The target is glucosamine 6-phosphate N-acetyltransferase from Glomeromycetes, an enzyme of amino sugar metabolism.

Target sequence: MGDIEIIHVTTQEEKEKCLQVRKEVFVKEQSCPIEEEIDEHDSSLNCNHFLALKNTQPIGTLRIYPYDDNTPKIAKIGRLSVLKEYRGKGIGALLLNKAESFARSQLGYEKCILHAQKYKSSWYENRGYKVLSDEIFYEAGIEHVKMGKDF

Starting minibinder, 89 residues: MNMERVYYLSRGVEDEEIRERARWLLRQYFALVRLEQADDDLEGSGFSEEEKREMRREHEEAIRLLRRYREEIREEVREALRGYPELLQ

The predicted pose of the binder on its target:
Amino acid sequence: MGDIEIIHVTTQEEKEKCLQVRKEVFVKEQSCPIEEEIDEHDSSLNCNHFLALKNTQPIGTLRIYPYDDNTPKIAKIGRLSVLKEYRGKGIGALLLNKAESFARSQLGYEKCILHAQKYKSSWYENRGYKVLSDEIFYEAGIEHVKMGKDF
Amino acid sequence: MNMERVYYLSRGVEDEEIRERARWLLRQYFALVRLEQADDDLEGSGFSEEEKREMRREHEEAIRLLRRYREEIREEVREALRGYPELLQ
């Protein structure tokens, strides 16, 4: 296996590589409109991106940003994407670990909240997330639960 | 029917109620596509091979559910736009 490097994005060029991965996964692989993938968080100075590289090739990404305006020390993670040929190799876990570490140590976040599909909540429980309430909510008709991890 | 093509073409549907309904359905469709991709495989999480097989089976069932919902929405889009057959090619 070649070297896998996870970096915190600090340049526009690196950010464009993150968007390239997301476009490959959502737009090209799934034939979805780019307007449904890109949102306002991608232009926000409070949104931090992370990039997985195999050698120099962008192969995965995720981003973190404030959970909402009222909880500045709570992070939300989104847009986790890994190129199809690199799935099943733990790259998503490496991205998540790096983002959580950076959020805690460099950005002052104290907690991370995510909205997990209920059927996959065990994946996040194994990574230290806990279901925060019994309330189930729906996104596109699919059951979700709010989960959180204290840093 | 190519859902991405319908997404762009439906912007021009003159009937506001039909346009808004169709476009709401299309956004739900693509949200389901994103949900399928949102939880990439987290290999290396410390699970045994038996646990990984069980989780993969649960994941495959969730994917089948997501794909069934997408097909239902596709048919709802077809029905909503039945008066605009040129969009449904």

The site spans helices, strands and loops of the target, including an acidic stretch (E35 to E37), a glycine-rich loop (R87 to G90), the aromatic Y119 and W123, and a nonpolar patch (A140 to I142). The binder meets it with three helices and the loop between helices 2 and 3. Nothing here is measured in a lab: structures are predicted, and each effect is judged from the computed interface.

The baseline is the best design so far, initially the starting sequence. All mutations are in the binder.

## Mutant 1: D40E

With D40E, the binder is predicted to bind the target far less avidly. In the baseline, loop residue D40 rests against target V82, whereas the mutant cannot be placed reliably. The charge is unchanged, so the extra methylene may be more than this spot accommodates.

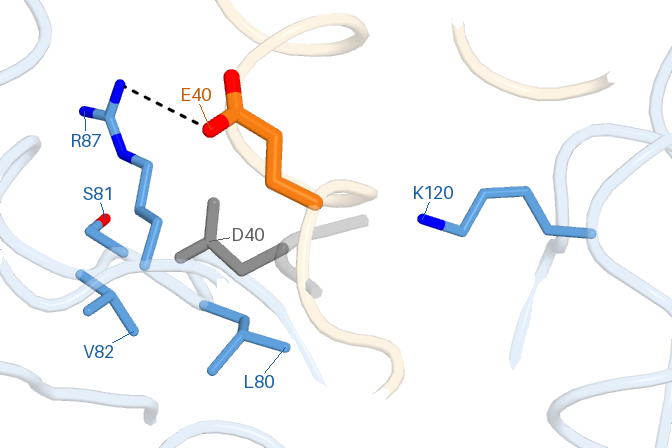
D40E near target V82, R87 and K120, with the old side chain gray, the new one orange and target residues blue. Only one of the repeated predictions is pictured each time, with dashes for its possible hydrogen bonds; only those that persist from model to model count as bonds in the text.

## Mutant 2: E43F

The sequence containing E43F is expected to bind much more loosely. Loop residue E43 lies against target G88 and K89, and no dependable complex emerges with phenylalanine. A bulky, uncharged ring plausibly suits the neighborhood of a lysine less well than an acid does.

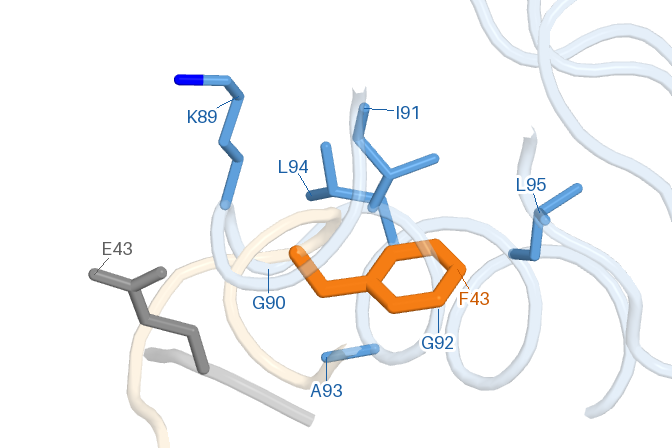
E43F beside target residues K89 to L95.

## Mutant 3: Q37Y

When introduced into this binder, Q37Y severely impairs predicted binding. Q37, at the end of helix 2, hydrogen-bonds to target R87. The mutant's position on the target is uncertain, but tyrosine is probably too large and rigid to stand in for the amide.

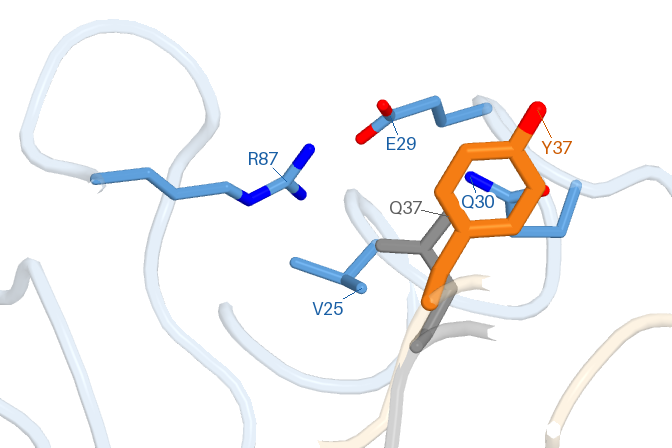
Q37Y with target V25, E29, Q30 and R87.

## Mutant 4: A38E

With A38E, the modelled binder holds the target far more avidly. A38, in the loop, has no steady partner, while glutamate reaches target Q117 and hydrogen-bonds to it. Binder D41 also gains a hydrogen bond to the backbone of target G90, though binder E43 leaves target G88. The new bonds likely anchor the loop. A38E joins the baseline.

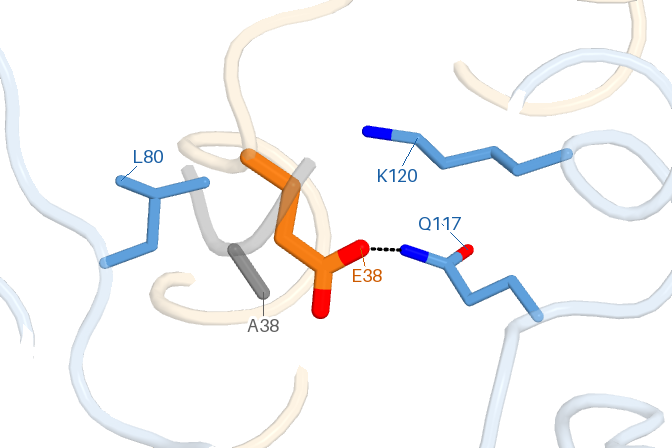
A38E with target L80, Q117 and K120.

## Mutant 5: L66I

The sequence containing L66I is predicted to bind more tightly. Both isomers sit against target I142 from helix 3, and elsewhere binder F30 picks up contact with target E36. Branching nearer the backbone may improve the fit, but the contacts give no clear reason. L66I is carried forward.

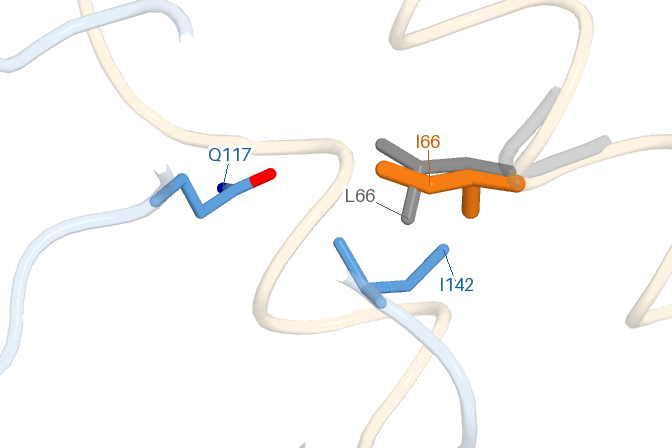
L66I with target Q117 and I142.

## Mutant 6: V33I and L35Y

Introduced together, V33I and L35Y greatly weaken computed binding. On helix 2, V33 touches target Q30 and C32. Binder L35 nestles among target Q117, I142 and H144, and its backbone hydrogen-bonds to that glutamine. The mutant has no trustworthy placement. Both side chains grow, which suggests crowding, but neither mutation can be blamed alone.

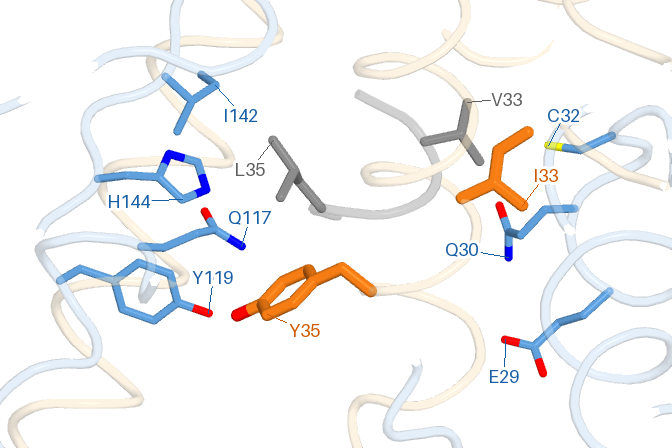
V33I and L35Y with target Q30, C32, Q117, I142 and H144.

## Mutant 7: Y69L

With Y69L, the binder is expected to bind about as before. Leucine keeps the tyrosine's contacts from helix 3 to target G141 and I142, and binder E58 settles against target Y119. The ring and hydroxyl appear dispensable at this nonpolar patch. The baseline keeps Y69.

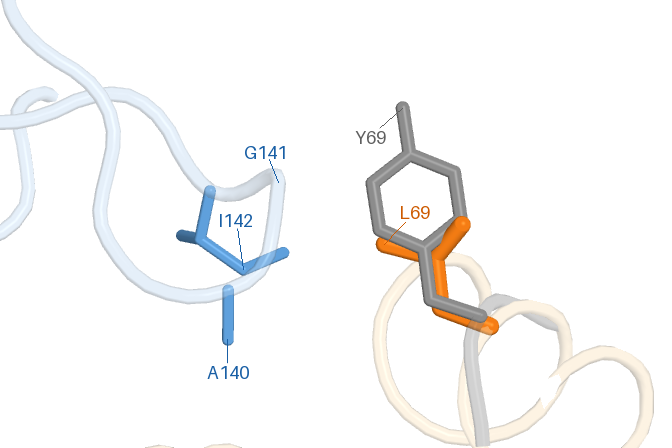
Y69L with target A140, G141 and I142.

## Mutant 8: E58I

The sequence containing E58I binds with roughly unchanged tightness in the prediction. E58, on helix 3, only grazes target Y119, while isoleucine lies against it. Binder Q28 gains contact with target A140, but binder R34 and D39 lose their packing against target E37 and R87, respectively. Gains and losses may cancel, and E58I is not kept.

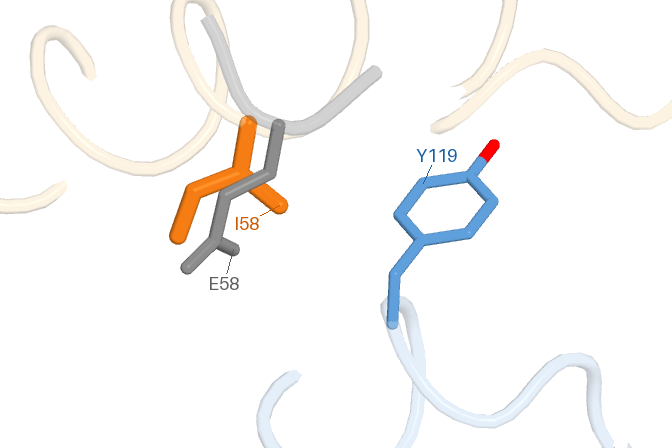
E58I beside target Y119.

## Mutant 9: A31I and Y69L

When introduced as a pair, A31I and Y69L improve predicted binding. A31, on helix 2, scarcely reaches target A140, whereas isoleucine covers both that residue and target E139. Binder L69 retains the contacts with target G141 and I142. Elsewhere, binder Q28 meets target A140, and binder R34 loses packing against target E37.

Y69L alone makes little difference on the same baseline, so the gain probably comes from I31 filling space that alanine leaves open. Both mutations enter the baseline.

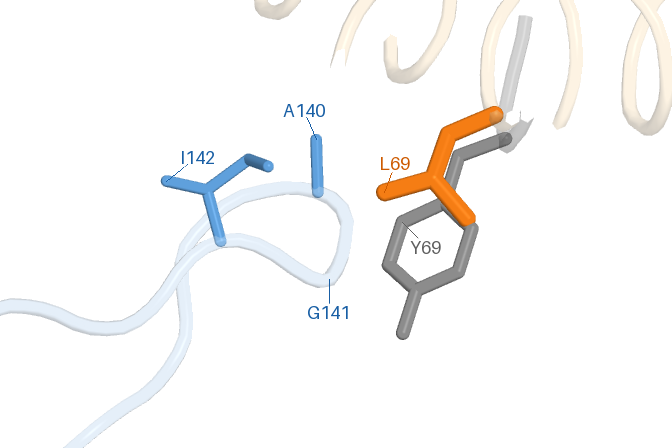
The Y69L mutation of this pair, with target A140, G141 and I142.

## Mutant 10: I31R

With I31R, the binder is computed to bind less avidly. Arginine keeps the contact with target A140 but loses target E139, forming no salt bridge despite the opposite charge. Hydrogen bonds shift elsewhere, and binder E38 and D39 lose packing against target Q117 and R87, respectively. A compact nonpolar side chain seems to fit better, and I31 stays.

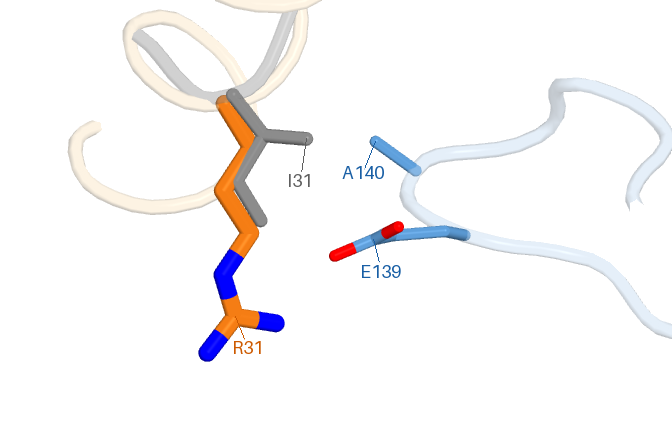
I31R with target E139 and A140.

## Mutant 11: D41L

The sequence containing D41L is predicted to bind more loosely. In the baseline, loop residue D41 hydrogen-bonds to the backbone of target G90, I91, G92 and A93. These lie at the start of a helix, where free backbone NH groups welcome a carboxylate. Leucine still touches target G92 and W123 but cannot accept those bonds, which likely explains the decline. Binder Q37 also loses its bond to target R87.

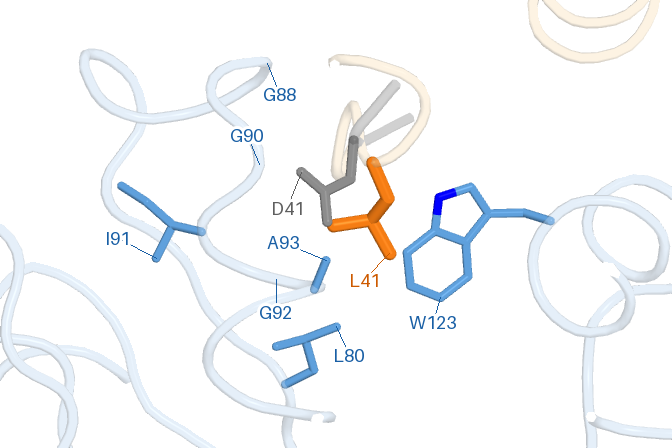
D41L with target G90 to A93 and W123.

## Mutant 12: Q28L

Placed in this binder, Q28L sharply impairs modelled binding. Q28, on helix 2, leans on target A140, and the leucine version finds no convincing bound arrangement. That contact alone does not explain so large a loss.

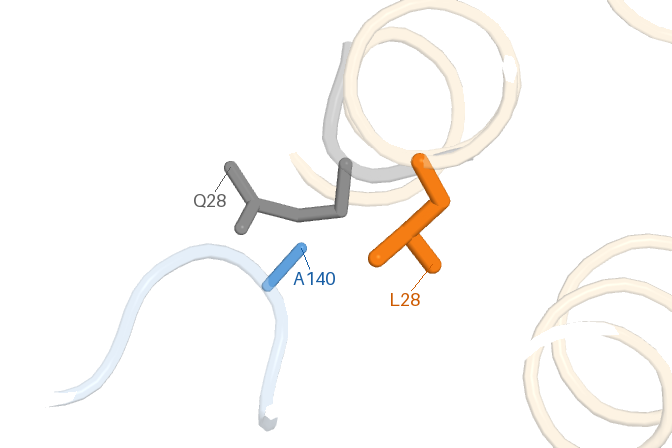
Q28L beside target A140.

## Mutant 13: F30N

With F30N, the binder is expected to bind far less avidly. F30, on helix 2, spreads across target C32, P33 and E36, while the mutant's complex is too uncertain to read. Aromatic rings pair well with proline, and a small polar amide probably cannot replace that broad surface.

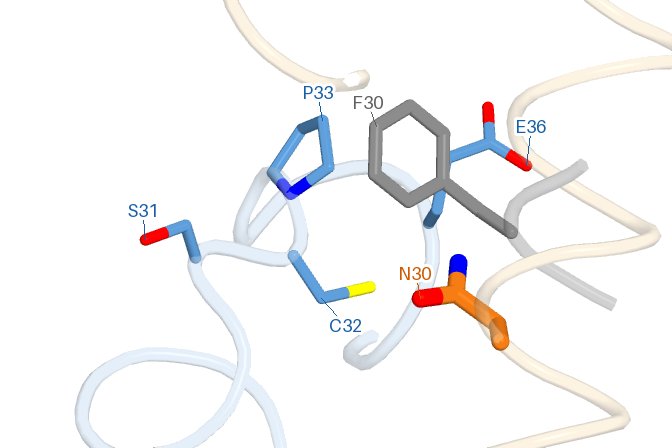
F30N with target S31, C32, P33 and E36.

## Mutant 14: R34P and A62L

The sequence containing R34P and A62L is computed to bind much more loosely. Binder R34 touches target F26, hydrogen-bonds to the backbone of target E36 and forms a salt bridge with target E37, although the like charge of target R79 is close. Binder A62, on helix 3, sits against target Y119.

The mutant cannot be positioned with confidence. Proline removes the charge and may distort helix 2, while leucine may crowd the tyrosine, but their effects cannot be separated.

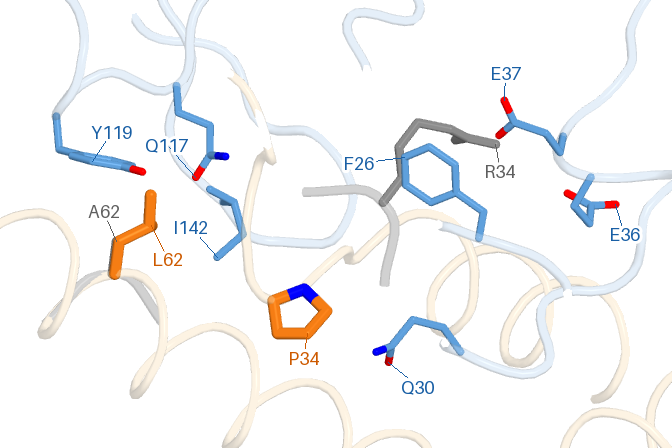
R34P and A62L with target F26, E36, E37 and Y119.

## Mutant 15: I31Q

When introduced into the baseline, I31Q weakens predicted binding. Glutamine still touches target A140 and trades packing against target E139 for a hydrogen bond. Binder F30, Q37 and E38 lose packing against target E36, V25 and Q117, respectively. As with arginine, a flexible polar side chain appears to be worth less here than nonpolar bulk.

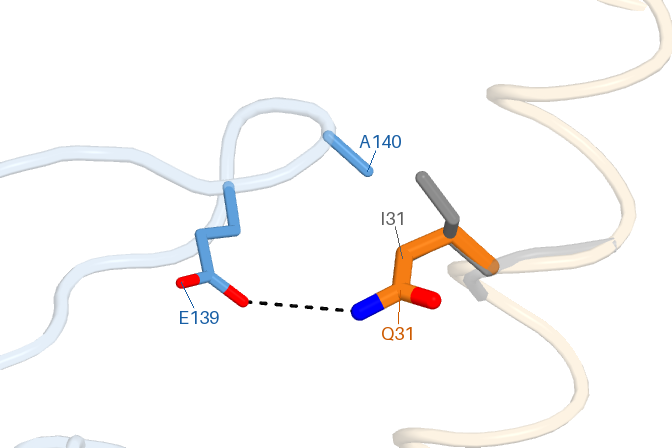
I31Q with target E139 and A140.

## Mutant 16: E43Q

With E43Q, the binder is predicted to bind less avidly. Binder E43 lies against target K89, whereas glutamine moves to target W123. Binder D41 gains contacts with the glycine-rich loop, but binder Q37 and D39 lose their hydrogen bonds to it. Taken with E43F, this suggests that negative charge at position 43 helps hold the binder's loop in place.

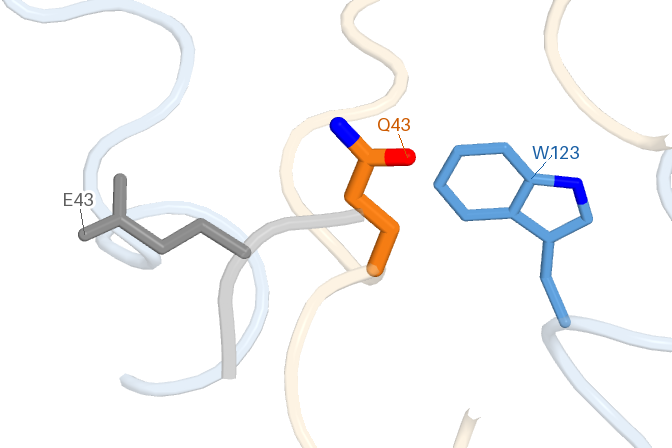
E43Q beside target W123.

## What the predictions favor

The best design carries A31I, A38E, L66I and Y69L. It has a confidently modelled interface and is predicted to bind far better than the start.

Final sequence: MNMERVYYLSRGVEDEEIRERARWLLRQYFILVRLEQEDDDLEGSGFSEEEKREMRREHEEAIRLIRRLREEIREEVREALRGYPELLQ

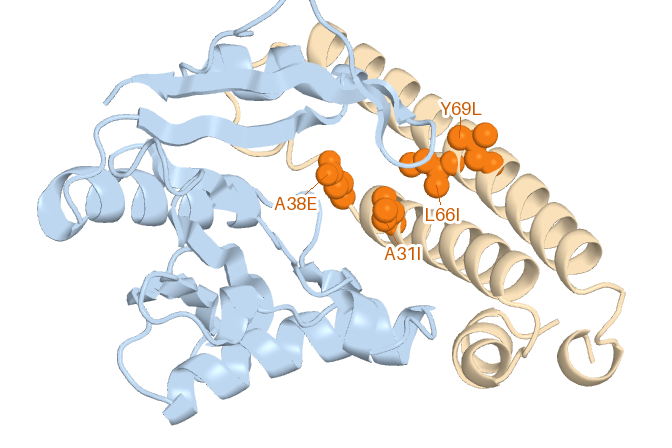
The final complex, with the target pale blue, the binder pale orange and side chains that differ from the start as orange spheres.

In the binder's loop, the predictions favor well-placed acids: E38 reaching target Q117, D41 capping the target helix that begins at I91, E43 beside target K89, and aspartate over glutamate at position 40.

On helix 2, they favor an aromatic F30 against target P33 and a branched, nonpolar I31 against target E139 and A140, with glutamines retained at 28 and 37. Binder R34 and L35 are well connected, though each is changed only alongside another residue. On helix 3, isoleucine is preferred to leucine at 66, facing target I142, while 69 accepts tyrosine or leucine and 58 accepts glutamate or isoleucine. Helix 1 meets the target's acidic stretch through Y7, Y8 and R11, which remain untested.

The predictions argue against removing the charge at binder positions 41 or 43, putting polar side chains at 30 or 31, or adding a bulky ring at 37. They also disfavor enlarging 33 and 35 together, and combining proline at 34 with leucine at 62.